The target is N(4)-acetylcytidine amidohydrolase from Vibrio atlanticus.

Target sequence: MTAPTTMTFFERFETDILSGKKTITIRDESERNYQPGSVVEVSTLEQGRVFCNLKIISVEPILFYDLGEFHAQQENMTLDVLKDVIQDIYPGISQLYVVSYELV

Starting minibinder sequence: DELMTKKEKRKLYKSFVRTARRLKKKLGLSQHTFKNVAKTFYNYLNDPNIEVTKSTGQWQLIDLLKLML

Computed backbone of the complex, before any changes:
Amino acid sequence: MTAPTTMTFFERFETDILSGKKTITIRDESERNYQPGSVVEVSTLEQGRVFCNLKIISVEPILFYDLGEFHAQQENMTLDVLKDVIQDIYPGISQLYVVSYELV
Amino acid sequence: DELMTKKEKRKLYKSFVRTARRLKKKLGLSQHTFKNVAKTFYNYLNDPNIEVTKSTGQWQLIDLLKLML
Repeated sequence: MTAPTTMTFFERFETDILSGKKTITIRDESERNYQPGSVVEVSTLEQGRVFCNLKIISVEPILFYDLGEFHAQQENMTLDVLKDVIQDIYPGISQLYVVSYELV
Repeated sequence: DELMTKKEKRKLYKSFVRTARRLKKKLGLSQHTFKNVAKTFYNYLNDPNIEVTKSTGQWQLIDLLKLML
């Protein structure tokens, strides 16, 4: 299982990522293999346009129950909306992964 | 793991659109983003070079929706 070298986001996050306001993403187990210290190429889904590179800092497990205001702020949502959105994407999920990164 | 029939693909696509439309409302996503995501999944399901199974169809649905995080 090889570490991913790319990351894709919706355009809504481009400004937050480029300004340093969004430094995490929340994913499932299938994306736990990002390698700390590696650099990934980041693109928008809508246009496939590369807009930056991010250095992966860490990949840490988190229980759905333990999501809090930090994660909500990072995702530009209220905590209630964040939890609703995650349940829409991943019905019944209990463990997620916080992928932390910094702009390079 | 079974290949999806055409009927099953249509059902999965409708389920995807329903979920994506709900997420569009919750997150205030643009019509452009919604249309792009729906088109991407439609093209995946109907790509003649892709053997879509019940599991890979579900995984692709998740792979697209998770980009909202």

All structures and outcomes here are computed predictions, untested by experiment.

## Step 1: position 67

The binder's Leu67 rests against target Thr8, Phe10 and Leu45. Does glycine in its place do anything to binding?

Prediction: Not really, it's neutral. Gly67 gives up that packing but forms a backbone-to-backbone hydrogen bond with target Phe10, which may compensate. The starting design remains the parent sequence.

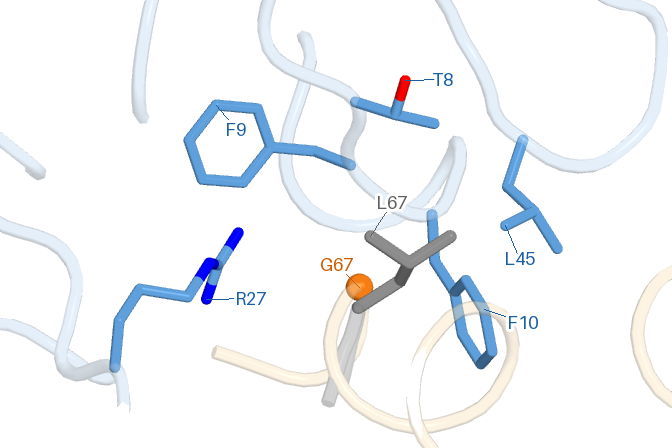
Glycine (orange) in place of Leu67 (gray), with target residues including Thr8, Phe10 and Leu45 in blue. Each close-up shows one of several predicted models, with close polar atoms joined by dashes; only those that persist from model to model count as bonds in the text.

## Step 2: positions 36 and 67

Binder Asn36 touches target Glu46 and hydrogen-bonds to its backbone. With isoleucine in place of Asn36 and alanine in place of Leu67, does the binder gain or lose affinity?

Prediction: It gains affinity, and this variant becomes the parent sequence. Ile36 lies against target Glu46. Ala67 bonds to the target's Phe10 backbone while touching Phe9, Phe10 and Leu45. A small side chain may let the backbones meet, though either substitution could be responsible.

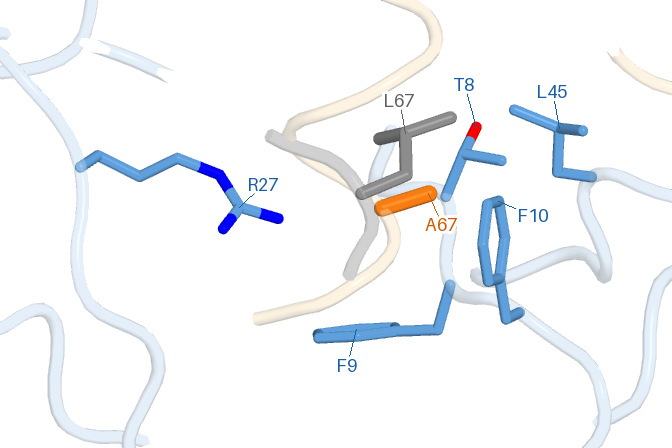
Alanine in place of Leu67, near target Phe9, Phe10 and Leu45.

## Step 3: position 67

Would glycine in place of Ala67, removing the methyl group beside target Phe9, Phe10 and Leu45, help or hurt the interaction?

Prediction: Neither, really, so alanine stays. The packing goes, but the backbone hydrogen bond survives. The methyl group seems dispensable, which hints that binder Ile36 contributes to the previous gain.

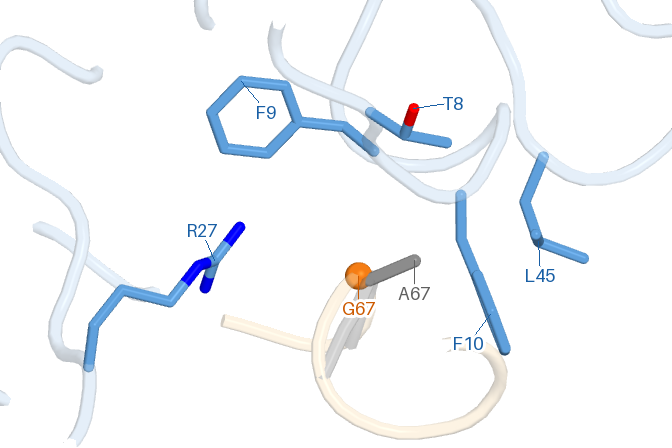
Glycine in place of Ala67, near target Phe9, Phe10 and Leu45.

## Step 4: positions 22 and 33

Binder Arg22 forms a salt bridge with target Asp88, while binder Thr33 touches target Phe10 and hydrogen-bonds to Glu46. Do serine in place of Arg22 and tryptophan in place of Thr33 affect binding at all?

Prediction: Not appreciably, and neither is kept. Ser22 hydrogen-bonds to Asp88, and Trp33 touches Phe10 and Glu46 without threonine's hydrogen bond. Each may preserve enough of the old contact.

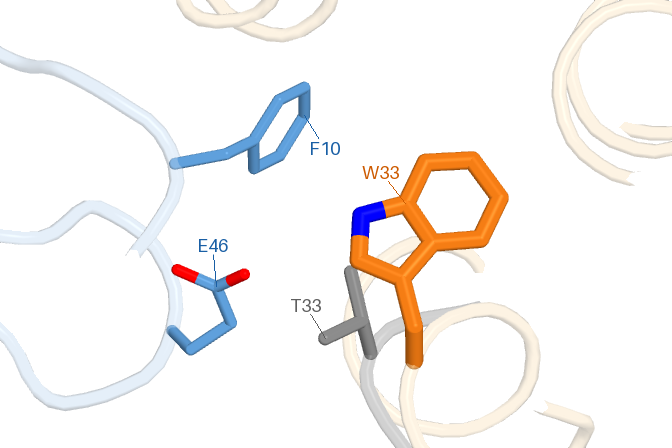
Tryptophan in place of Thr33, near target Phe10 and Glu46.

## Step 5: positions 23 and 69

Binder Leu23 sits against target Val85 and Asp88, and the terminal Leu69 nestles among target Ile26, Glu75, Ile86 and Ile89. Does affinity rise or fall with arginine in place of Leu23 and methionine in place of Leu69?

Prediction: It falls sharply, so both leucines stay. Arg23 leaves Val85 and pairs with Asp88, which loses its contacts with binder Thr19 and Arg22. Met69 keeps most of leucine's contacts. Putting charge at a nonpolar contact may be costly, but the two effects cannot be separated.

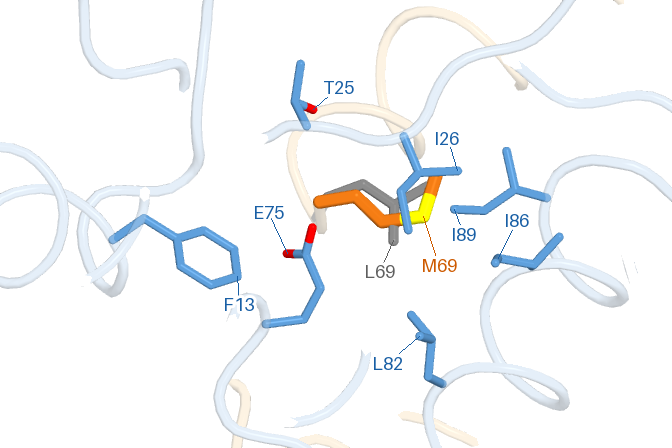
Methionine in place of Leu69, near target Ile26, Glu75, Ile86 and Ile89.

## Step 6: positions 59 and 61

Neither Trp59 nor Leu61 of the binder touches the target consistently. Would glutamine in place of Trp59 and arginine in place of Leu61 help or hurt?

Prediction: Help, and both enter the parent sequence. Gln59 only grazes target Ser30, while Arg61 hydrogen-bonds to the backbone of target Asp88 and Ile89. Arginine's long reach and hydrogen-bond donors suit backbone carbonyls, a plausible explanation, although it is not tested alone.

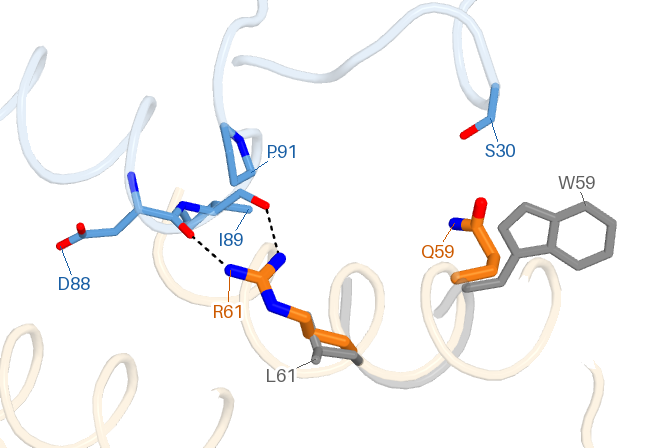
Arginine in place of Leu61 and glutamine in place of Trp59, near target Ser30, Asp88 and Ile89.

## Step 7: position 29

Leu29, in a binder loop, leans on target Phe10. Does aspartate in its place change binding?

Prediction: Not really, and leucine stays. Asp29 still touches Phe10 and adds a salt bridge with target Arg12, perhaps only repaying the cost of drawing a charge partly out of water.

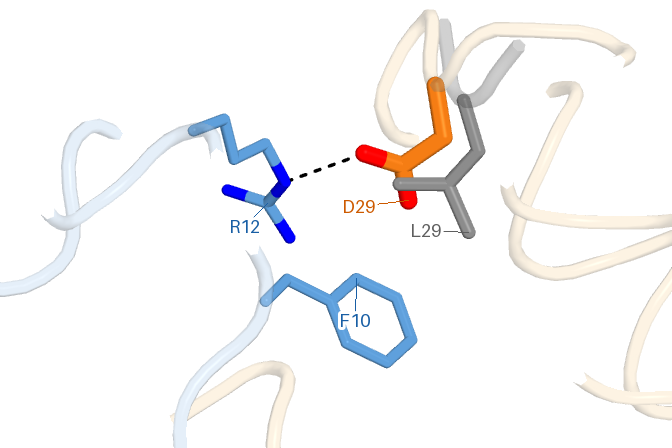
Aspartate in place of Leu29, near target Phe10 and Arg12.

## Step 8: positions 37 and 66

Binder Val37 touches target Phe10. Binder Lys66 pairs with target Glu31 and hydrogen-bonds through its backbone to target Arg27. Is affinity gained or lost with tryptophan in place of Val37 and aspartate in place of Lys66?

Prediction: Neither, and the parent sequence stands. Trp37 reaches target Leu45 as well as Phe10. Asp66 keeps the backbone bond, forms a salt bridge with Arg27 and hydrogen-bonds to target Tyr90, but repulsion from target Asp28 and Glu31 may offset this.

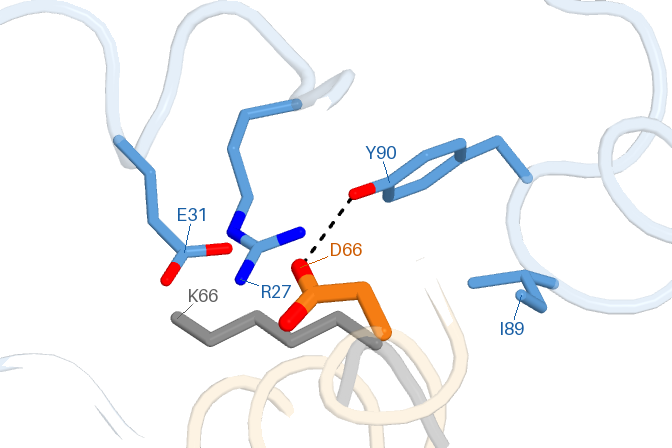
Aspartate in place of Lys66, near target Arg27, Glu31 and Tyr90.

## Step 9: position 66

Would tyrosine in place of Lys66, the binder's partner for target Arg27 and Glu31, help or hurt?

Prediction: Hurt, badly, so lysine stays. Tyr66 lies against target Arg27, Asp28 and Ile89 with neither the salt bridge nor the backbone hydrogen bond. Lysine and aspartate each offer both kinds of contact, so these probably matter more than the sign of the charge.

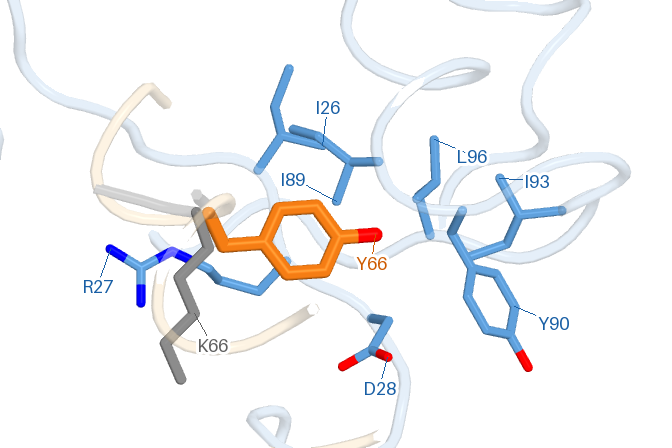
Tyrosine in place of Lys66, near target Arg27, Asp28 and Ile89.

## Step 10: position 65

Leu65, in the binder's third helix, meets target Ile89. Does tryptophan in its place do anything to binding?

Prediction: No, it's about neutral and is not kept. Trp65 touches target Phe10 as well as Ile89, but binder Leu29 loses Phe10, so one contact may simply replace another.

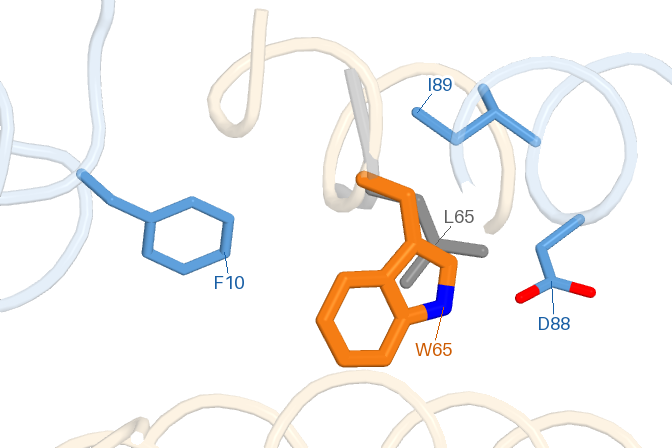
Tryptophan in place of Leu65, near target Phe10 and Ile89.

## Step 11: positions 59 and 68

Binder Gln59 brushes target Ser30, and binder Met68 contacts target Phe10 and Arg12. Does a variant with asparagine in place of Gln59 and tyrosine in place of Met68 gain or lose affinity?

Prediction: Neither, so the parent sequence is unchanged. Asn59 has no lasting target contact, and Tyr68 touches only Phe10. The lost contacts appear to be minor.

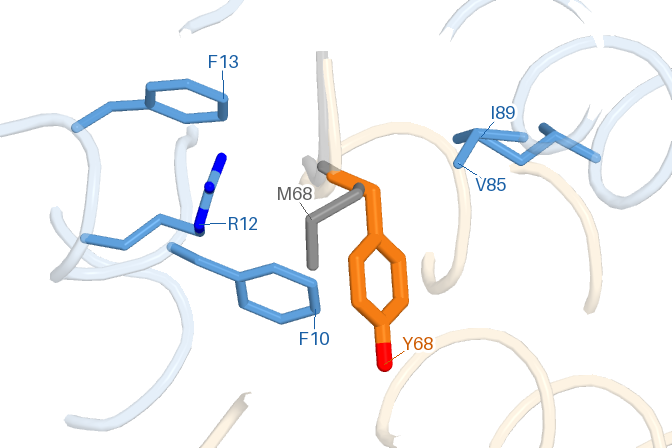
Tyrosine in place of Met68, near target Phe10 and Arg12.

## Step 12: position 68

Would phenylalanine in place of Met68, beside target Phe10 and Arg12, help or hurt?

Prediction: Neither, really, and it is set aside. Like tyrosine, Phe68 touches only Phe10, while binder Leu29 loses that contact. An aromatic ring here seems to bring no net benefit.

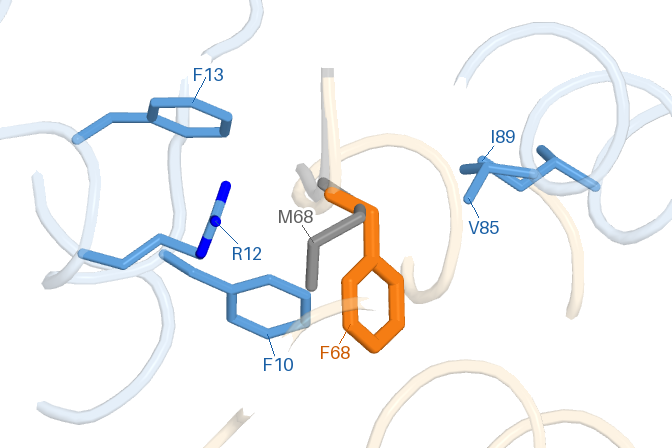
Phenylalanine in place of Met68, near target Phe10 and Arg12.

## Step 13: position 26

Binder Lys26 touches target Asp84 and forms a salt bridge with target Asp88. Does histidine in its place alter binding?

Prediction: Hardly, and lysine stays. His26 makes no consistent target contact, while binder Leu27 picks up target Arg12 and Val81. The bridge may be expendable because binder Arg22 also pairs with Asp88.

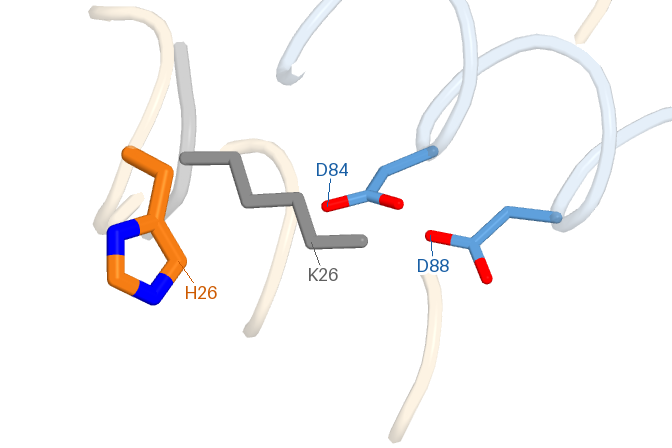
Histidine in place of Lys26, near target Asp84 and Asp88.

## Step 14: positions 36 and 69

Binder Ile36 touches target Glu46, and binder Leu69 occupies the target's isoleucine-lined pocket. Does affinity rise or fall with asparagine in place of Ile36 and threonine in place of Leu69?

Prediction: It falls, and the pair is dropped. Asn36 still touches Glu46. Thr69 trades the pocket packing for hydrogen bonds to target Thr25, Arg27 and the Ile26 backbone. These may be poor compensation for nonpolar burial, though losing Ile36 could also contribute.

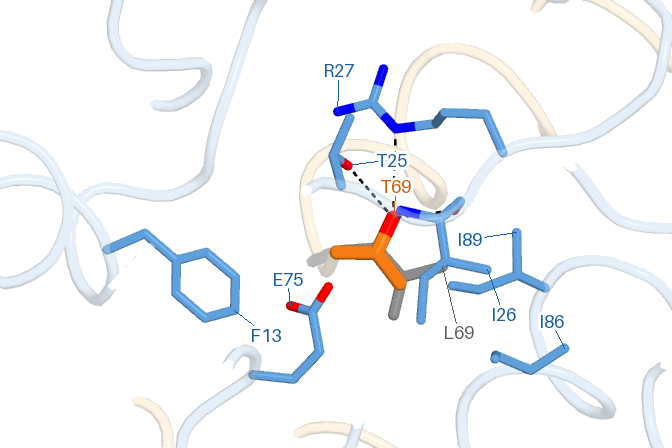
Threonine in place of Leu69, near target Thr25, Ile26 and Arg27.

## Step 15: position 33

Binder Thr33 touches target Phe10 and hydrogen-bonds to target Glu46. Would glutamate in its place help or hurt?

Prediction: Neither, and threonine stays. Glu33 loses those contacts and brings its negative charge close to Glu46. The contacts do not explain why this is tolerated.

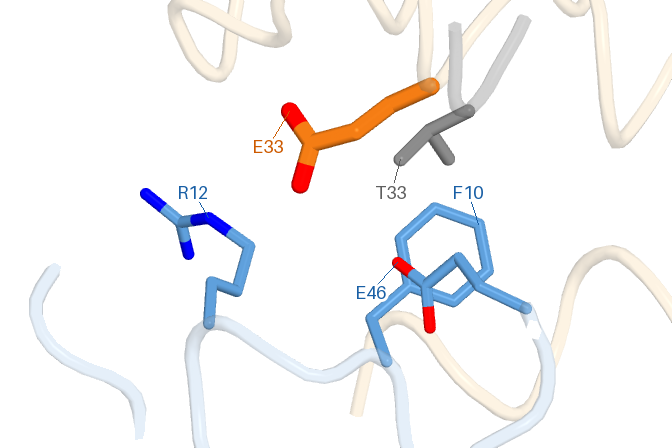
Glutamate in place of Thr33, near target Phe10, Arg12 and Glu46.

## Step 16: positions 29 and 33

Binder Leu29 and Thr33 both rest on target Phe10. Do alanine in place of Leu29 and asparagine in place of Thr33 do anything to binding?

Prediction: Yes, they weaken it, and neither is kept. Asn33 still hydrogen-bonds to target Glu46, but neither new residue reaches Phe10. Other variants tolerate losing one of these Phe10 contacts, so losing both may be the problem.

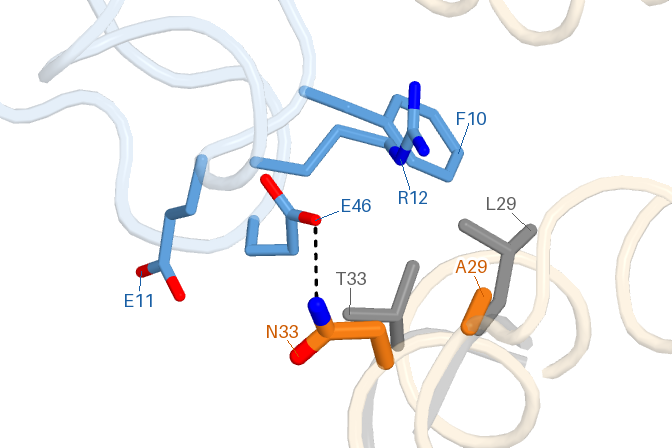
Asparagine in place of Thr33 and alanine in place of Leu29, near target Phe10 and Glu46.

## Step 17: position 68

Binder Met68 lies against target Phe10 and Arg12. With alanine in its place, does the binder gain or lose affinity?

Prediction: It gains a great deal, and this becomes the parent sequence. Ala68 still touches Phe10. Binder Leu27 gains a backbone hydrogen bond to Arg12 and contact with target Phe13, and binder Leu29 reaches Arg12, although binder Leu69 loses target Ile26 and Glu75. Unlike the aromatic rings, alanine may leave room for the binder to settle closer. The Leu27 bond also appears in variants that do not improve, so it is unlikely to be the whole reason.

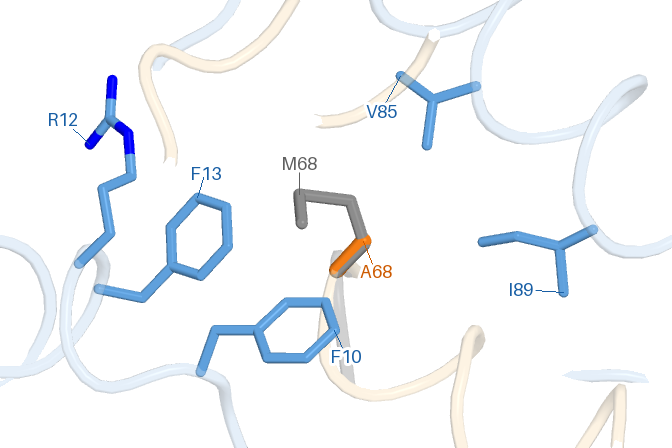
Alanine in place of Met68, near target Phe10, Arg12 and Phe13.

## Step 18: positions 26 and 67

Binder Lys26 meets target Asp84 and Asp88, and binder Ala67 touches target Phe9, Phe10 and Leu45. Would arginine in place of Lys26 and glycine in place of Ala67 help or hurt?

Prediction: Neither, really, so the parent sequence stands. Arg26 forms salt bridges with both aspartates, and Gly67 retains only the backbone bond to Phe10. Both positions again seem tolerant.

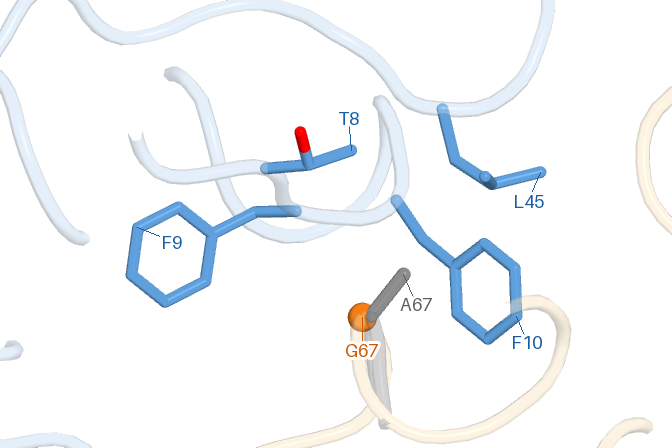
Glycine in place of Ala67, near target Thr8, Phe9, Phe10 and Leu45.

## What the target wants

The best design comes from step 17 and is predicted to bind far better than the start. It carries isoleucine in place of Asn36, glutamine in place of Trp59, arginine in place of Leu61, and alanine in place of both Leu67 and Met68.

Final sequence: DELMTKKEKRKLYKSFVRTARRLKKKLGLSQHTFKIVAKTFYNYLNDPNIEVTKSTGQQQRIDLLKAAL

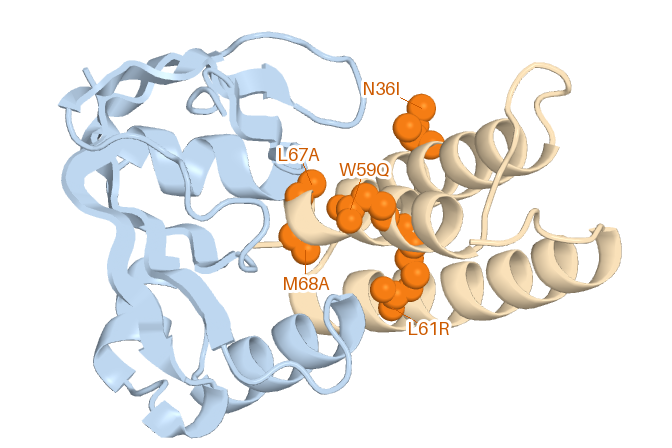
The final complex, with the target pale blue, the binder pale orange and side chains that differ from the start as orange spheres.

The predictions are most sensitive to the binder's C-terminal end. They favor alanine over bulky side chains at 68, and accept alanine or glycine at 67, where the backbone bonds to target Phe10. At 66 they favor a charged residue that preserves the backbone bond to target Arg27. At 69 they favor leucine, its side chain against target Ile86 and Ile89 and its backbone bonded to target Lys22 and Thr25, though this position is only changed alongside others.

Paired substitutions also support binder Leu23 against target Val85, binder Ile36 against target Glu46, and binder Arg61, accompanied by Gln59, reaching the backbone of target Asp88 and Ile89. Extra salt bridges and larger aromatic rings bring no predicted gain. The predictions favor avoiding tyrosine at 66, arginine at 23 with methionine at 69, threonine at 69 with asparagine at 36, and withdrawing both 29 and 33 from target Phe10.